Researcher: A tyrosine near the target's N-terminus sits among the heavy-chain loops of this antibody Fv. The target is an element excision factor XisI family protein from Cyanophyceae.

Its sequence is: MESRYRYLNILETIIRDYYNWVNDANNDTDEYCLIIDRERGYFLLHSISWEGDRRYDRTMIFVRLKNDKIWIETDETKRGITPDLLQAGIPNTEIVLGFLPPSKRPLSDFALC

The starting Fv is: VH: DVQLQESGPSLVKPSQTLSLTCSVTGDSIKRYEWSWIRKFPGNRLEYMGYVDSSGDAYYNPSLKSRISITRDTSKNQYYLDLNSVTTEDTATYYCANYLLDYWGQGTLVTVSA VL: DIVLTQSPATLSVTPGNSVSLSCRASQSIRSGLHWYQQKSHESPRLLIKYANSRASGIPSRFRGRGRGTRFRLSINSVETEDFGMYFCQQNWIMNLTFGGGTKLEIK

Modelled complex:
Amino acid sequence: MESRYRYLNILETIIRDYYNWVNDANNDTDEYCLIIDRERGYFLLHSISWEGDRRYDRTMIFVRLKNDKIWIETDETKRGITPDLLQAGIPNTEIVLGFLPPSKRPLSDFALC
Amino acid sequence: DVQLQESGPSLVKPSQTLSLTCSVTGDSIKRYEWSWIRKFPGNRLEYMGYVDSSGDAYYNPSLKSRISITRDTSKNQYYLDLNSVTTEDTATYYCANYLLDYWGQGTLVTVSA
Amino acid sequence: DIVLTQSPATLSVTPGNSVSLSCRASQSIRSGLHWYQQKSHESPRLLIKYANSRASGIPSRFRGRGRGTRFRLSINSVETEDFGMYFCQQNWIMNLTFGGGTKLEIK
């Protein structure tokens, strides 16, 4: 198993890379908020956008370290961040798809909890 | 705050074991992860490995057969042992935290007959 | 292993002028690149983490940019204390690696 600090570095790299990418592509309608709490192991990318007078406020990525595993609570990326985690060397047994109900997690290749 | 200091012999003969100590002050080493890095003549830096908060060690594959990183939490120290040294192991050795934002002063170790 | 290639090997500059140092990775490292300064007889000092985030206490004249395989460190209005070695380091793929360094020297 990788150490907690190694996982924190991988998660920070991924979320900052996505933040940089969406900001480079920004068309003035979106504001992206990056929230990182390494002590608690929380990594959040949030967006605020407007379409006319209508405001949209959504979490794009929420990933956390919980019980020595990486929990993906929200992932709105087109490719998903799981390929990035696997490329960085995190085994699939250390990743939980937190957005799936527990009854559906056994259908994935990832950890149950 | 946190300070790191390397100690050990400055001269080691070929085929012997290079043994260094890193003394940490300002915080307990059991809560964090700690690395060894070396700088060869010619300014090439090499990451050697680290010991995590559980006492498990992780090594650069190029050194895996020769390297040991251990710790003694009661002395607030962690250690480098590098076996079967050659003149190519002559370098300045640094201890540092895993994030590499706190470094010791470095100690030059010369391997010479 | 990921090879980091720094250029130029040596960069001469008059204090007050600005410089840019390059680091190229052999494959994508996303934003997992850090920059260090090392002056003569000193330990390395973290300047920039994750491509563009300044470490605590680092002056704003140091700026990082880039992602993927191409990264740059800019130093605006170089001061005399800035001369020394600069290293990039990748923290994306295990076996952490460093670049060969750029020496910043007085012109």

Modeller: That tyrosine is Y5, on a helix that continues past the light chain. All structures and outcomes here are computed, with each design judged at its predicted interface, and none is measured. H: and L: mark heavy- and light-chain residues, numbered sequentially along each chain. Target residues have no prefix.

Researcher: What does M to L at position L:94, in CDR-L3, do?

Modeller: It is predicted to boost binding, and it is kept. Leucine rests against R6 as methionine does, while H:E33 gains a hydrogen bond to the R4 backbone. The branched, less flexible side chain may seat this region better.

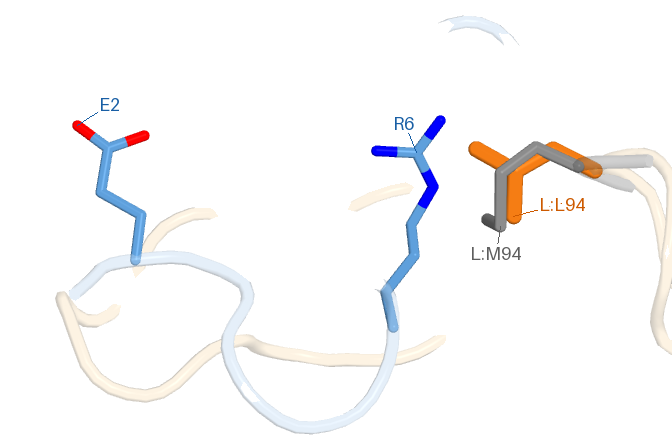
M to L at position L:94 near E2 and R6, with the old side chain gray, the new one orange and target residues blue. Each close-up shows one of several predicted models, with close polar atoms joined by dashes; the text goes by what most predictions agree on, which may be fewer bonds.

Researcher: And Y to S at position L:50, in CDR-L2?

Modeller: Predicted binding is far weaker, so tyrosine stays. It lies against N9, E12, T13 and R16 and hydrogen-bonds to N9 and R38. Serine is probably too short to do the same, but the variant cannot be placed reliably.

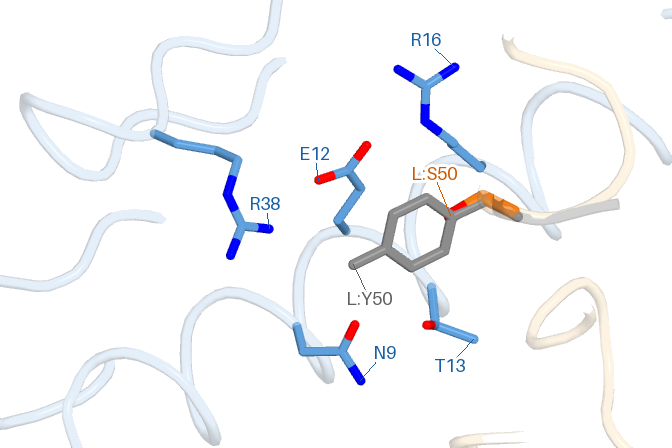
Y to S at position L:50, with N9, E12, T13, R16 and R38.

Researcher: How about I to H at position L:93, in CDR-L3?

Modeller: That is expected to reduce affinity and is dropped. Isoleucine grazes Q87 and A88, whereas histidine brushes R6. H:Y98 loses its packing with R6 and H:E33 its bond to R4, so the cost may be indirect.

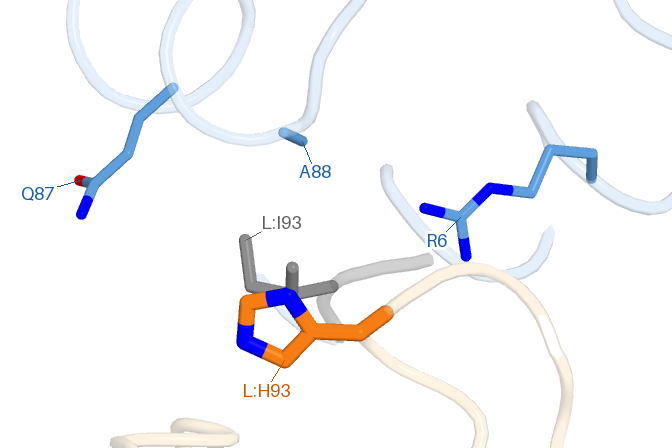
I to H at position L:93, with R6, Q87 and A88.

Researcher: What comes of D to G at position H:52, in CDR-H2?

Modeller: Predicted affinity is essentially unchanged, and aspartate remains. It touches E2, bringing negative charges together, while glycine hardly reaches that residue. Relief from repulsion may offset the lost packing, and H:S54 also comes into contact with E2.

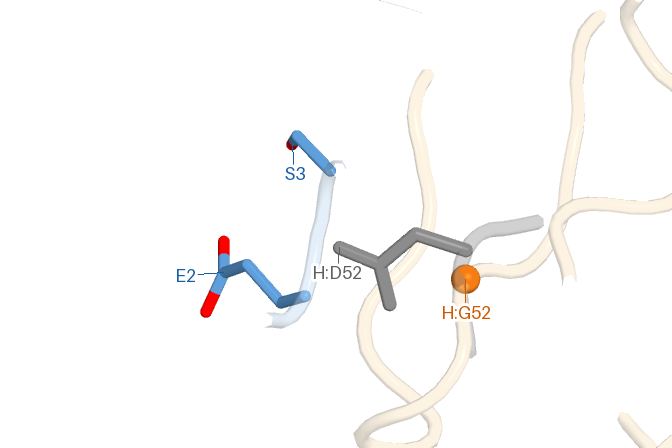
D to G at position H:52, with E2 and S3.

Researcher: In the same loop, what about Y to L at position H:58?

Modeller: This variant is expected to be a weaker binder and is set aside. Tyrosine only skims E2 and S3, and leucine has no lasting contact. L:R67 also loses touch with N20, but such small changes explain the result poorly.

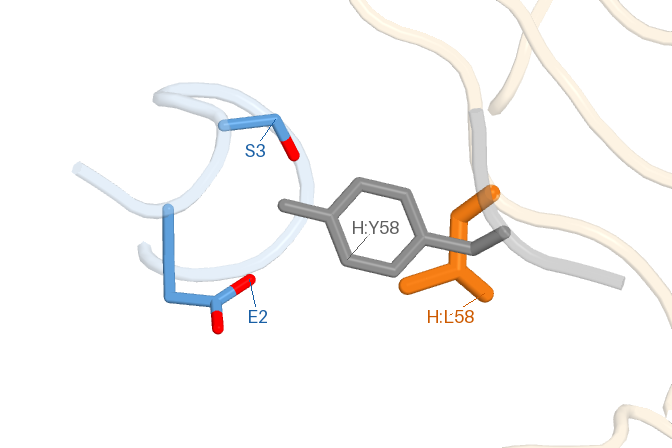
Y to L at position H:58, with E2 and S3.

Researcher: What happens with S to D at position L:53, in CDR-L2?

Modeller: Predicted affinity increases, and the substitution joins L:L94 in the best design so far. Serine scarcely reaches R16, but aspartate lies against it and forms a salt bridge. That attraction apparently outweighs repulsion from nearby E12.

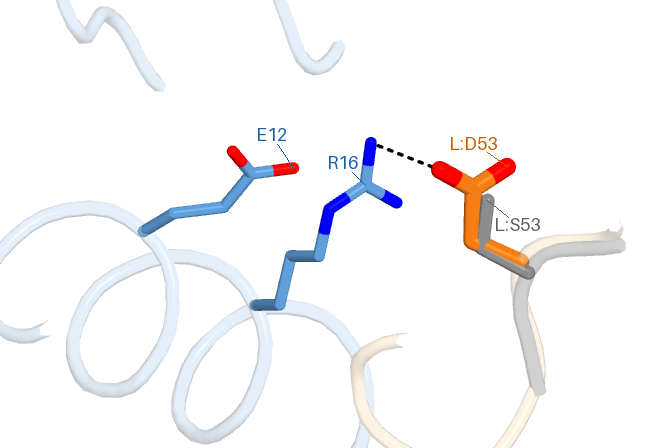
S to D at position L:53, with E12 and R16.

Researcher: And S to N at position L:31, in CDR-L1?

Modeller: It is predicted to diminish binding sharply, so serine is retained. Serine hydrogen-bonds to D17 and N20, and its backbone also bonds to D17. Asparagine keeps only the packing against D17. The pose shifts, with H:Y32 leaving Y5 and joining H:R31 at E39. The longer side chain probably cannot fit this close polar network.

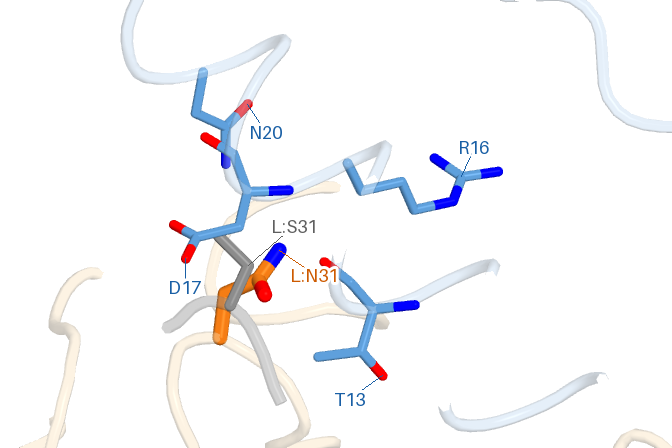
S to N at position L:31, with T13, R16, D17 and N20.

Researcher: What does W to G at position L:92, in CDR-L3, give?

Modeller: A much weaker binder is expected, and tryptophan stays. Its rings cover T13, I14, D84 and A88, whereas glycine makes no stable contact, presumably leaving that partly hydrophobic patch bare. Heavy-chain contacts around S3 and Y5 rearrange too.

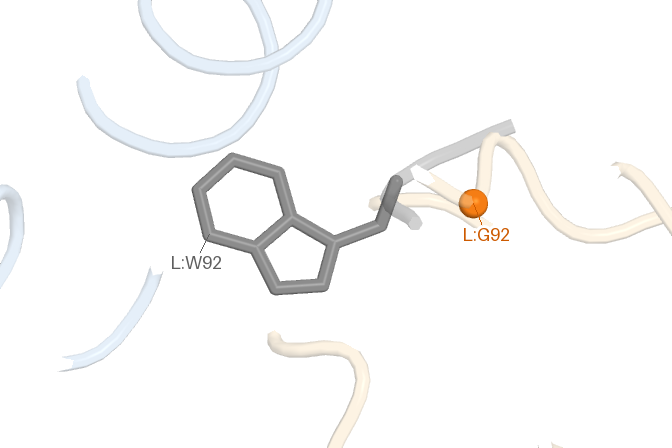
W to G at position L:92, with the old binder laid onto the new pose and no target residue close enough to draw.

Researcher: How does L to K at position H:99, in CDR-H3, fare?

Modeller: Predicted affinity decreases steeply, and lysine is rejected. Leucine nestles against Y5 and N9. Lysine finds no steady partner, and H:E33 loses its bonds to the R4 and Y5 backbone. A positive charge seems ill suited to a spot filled by nonpolar packing.

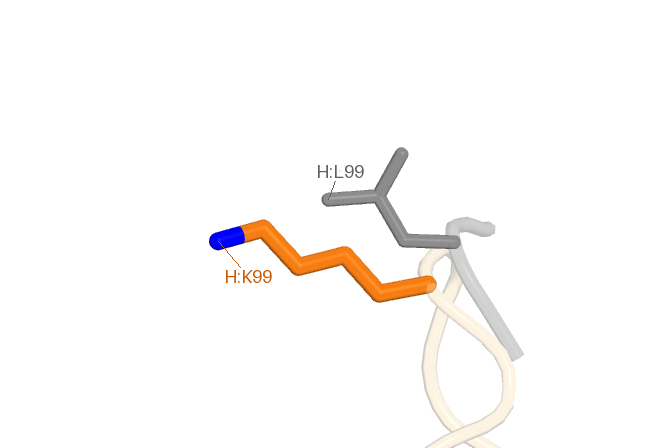
L to K at position H:99, with the old binder laid onto the new pose and no target residue near enough to show.

Researcher: What about Y to L at position L:50?

Modeller: It is expected to reduce affinity greatly and is discarded. Leucine still meets E12, T13 and R16, but cannot make tyrosine's hydrogen bonds to N9 and R38. Packing is also lost between H:L99 and Y5, and between L:D53 and R16. Hydrophobic bulk alone appears insufficient here.

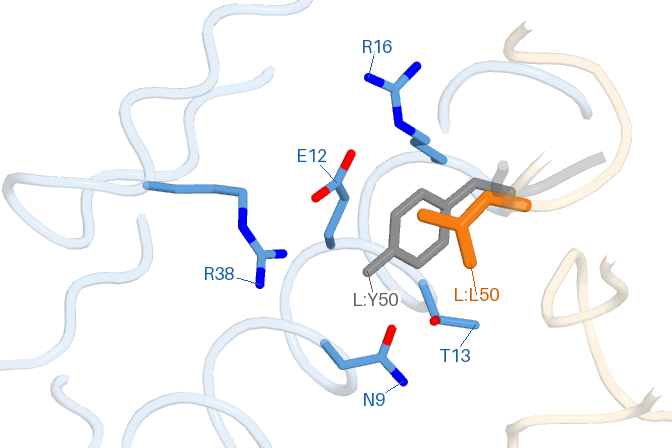
Y to L at position L:50, with N9, E12, T13, R16 and R38.

Researcher: This step pairs L to F at position H:99 with W to F at position L:92. What follows?

Modeller: Together they are expected to enhance affinity, and both enter the best design so far. H:F99 keeps Y5 and trades N9 for R38, whose charged group may favor an aromatic face. L:F92 retains T13, I14 and A88, gives up D84, and adds I10 and a hydrogen bond from its backbone to R6. The smaller ring may fit that patch more snugly, but neither substitution can be credited alone.

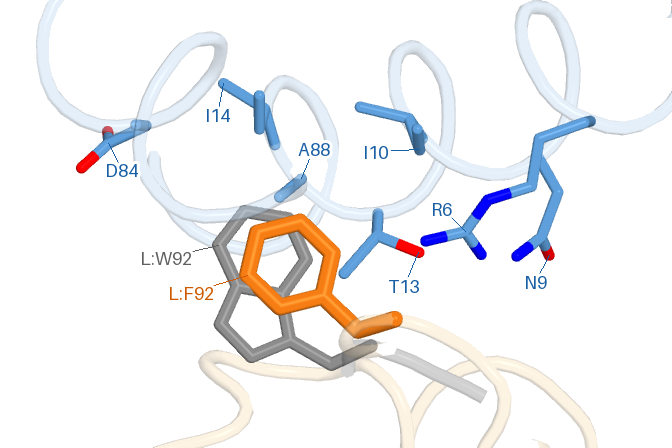
W to F at position L:92, with R6, N9, I10, T13, I14, D84 and A88.

Researcher: And F to W at position H:99?

Modeller: Predicted binding is about the same, so phenylalanine stays. Tryptophan reaches L8 and N9 as well as Y5 and R38. However, H:R31 and H:Y32 lose contacts with Y5, and H:Y98 with R6. The larger side chain seems to gain at its neighbors' expense.

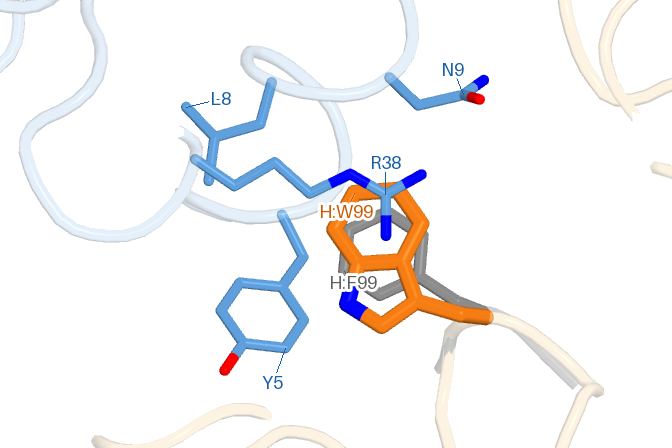
F to W at position H:99, with Y5, L8, N9 and R38.

Researcher: What about Y to S at position H:58 together with Y to R at position H:98, in CDR-H3?

Modeller: The pair is predicted to diminish binding, and neither is kept. H:Y58 now rests on S3, a contact that serine loses. H:R98 hydrogen-bonds to S3 in place of tyrosine's packing against Y5 and R6, and CDR-H1 loses contacts with Y5. Lost aromatic packing is a plausible cause, though each substitution's share is unknown.

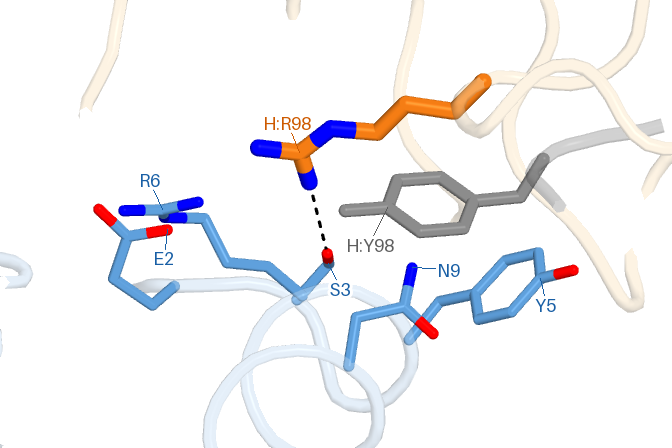
Y to R at position H:98, with E2, S3, Y5, R6 and N9.

Researcher: How does Y to Q at position H:98 do by itself?

Modeller: Predicted binding is much weaker, and tyrosine remains. Glutamine touches Y5 and bonds to it through its own backbone, but lacks the packing against R6. H:R31 and H:Y32 again lose contacts with Y5, which suggests that the H:Y98 ring helps organize this cluster.

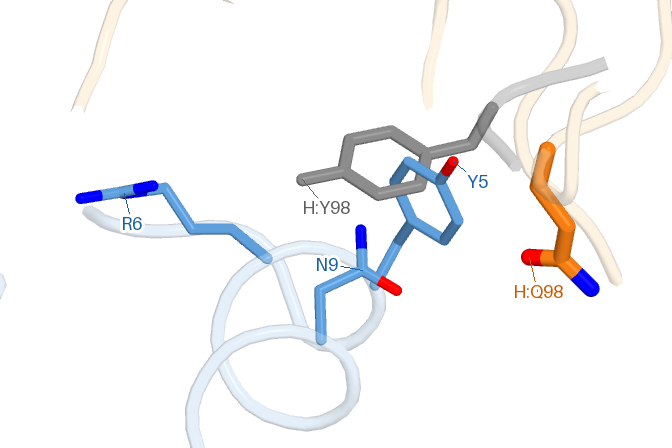
Y to Q at position H:98, with Y5, R6 and N9.

Researcher: What is the effect of F to Q at position L:92?

Modeller: Predicted affinity decreases sharply, so phenylalanine is retained. A polar amide is probably a poor replacement for a ring against I10, T13, I14 and A88. The variant's placement is too uncertain to describe its contacts.

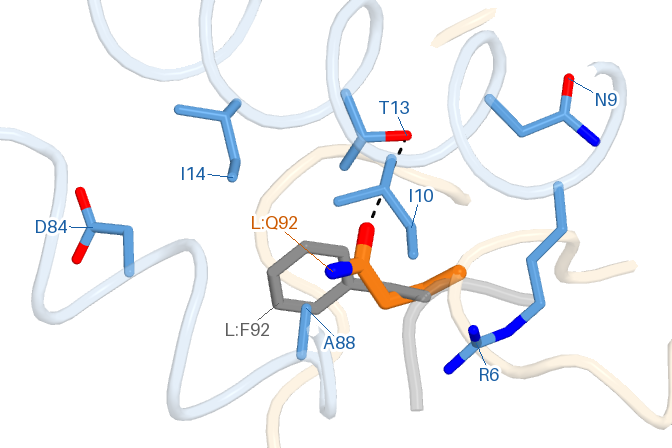
F to Q at position L:92, with R6, N9, I10, T13, I14, D84 and A88.

Researcher: And Y to R at position L:50?

Modeller: This is expected to be a far weaker binder and is not adopted. No dependable pose emerges. Arginine might pair with E12, but it would bring positive charge near R16 and R38 and remove the ring that lies along the helix.

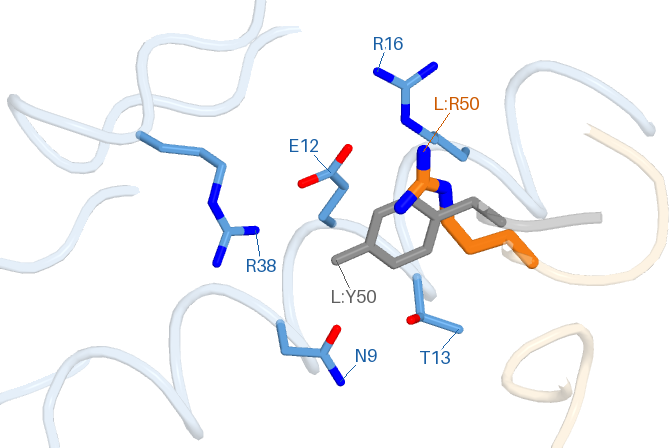
Y to R at position L:50, with N9, E12, T13, R16 and R38.

Researcher: Which design is best overall?

Modeller: The one combining M to L at position L:94, S to D at position L:53, L to F at position H:99 and W to F at position L:92. Its predicted binding is far stronger than the starting design's, and its interface is modelled with confidence.

Its sequence is: VH: DVQLQESGPSLVKPSQTLSLTCSVTGDSIKRYEWSWIRKFPGNRLEYMGYVDSSGDAYYNPSLKSRISITRDTSKNQYYLDLNSVTTEDTATYYCANYFLDYWGQGTLVTVSA VL: DIVLTQSPATLSVTPGNSVSLSCRASQSIRSGLHWYQQKSHESPRLLIKYANDRASGIPSRFRGRGRGTRFRLSINSVETEDFGMYFCQQNFILNLTFGGGTKLEIK

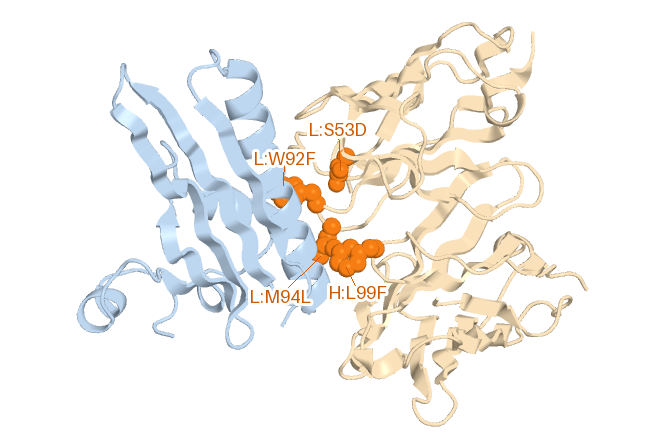
The whole final complex, with the target pale blue, the binder pale orange and the side chains that differ from the start as orange spheres.

Researcher: What does this target want from a binder?

Modeller: The predictions favor aromatic side chains along the target's first helix. Around Y5, that means tyrosine at H:98, which also reaches R6, and a hydrophobic residue at H:99, where phenylalanine and tryptophan do about equally well. At L:92 they favor a ring over T13, I14 and A88. At L:50 they favor tyrosine, which combines packing with hydrogen bonds to N9 and R38.

Around those rings, the preferred choices are a small serine at L:31 for D17 and N20, aspartate at L:53 to pair with R16, and leucine at L:94 against R6. H:Y58 and L:I93 seem worth keeping despite their modest contacts, while H:52 tolerates glycine.

The predictions argue against giving up the rings at L:50, L:92 or H:98, placing lysine at H:99, or enlarging L:S31 to asparagine. Extra reach from one side chain is not enough to raise predicted affinity when its neighbors lose their own contacts.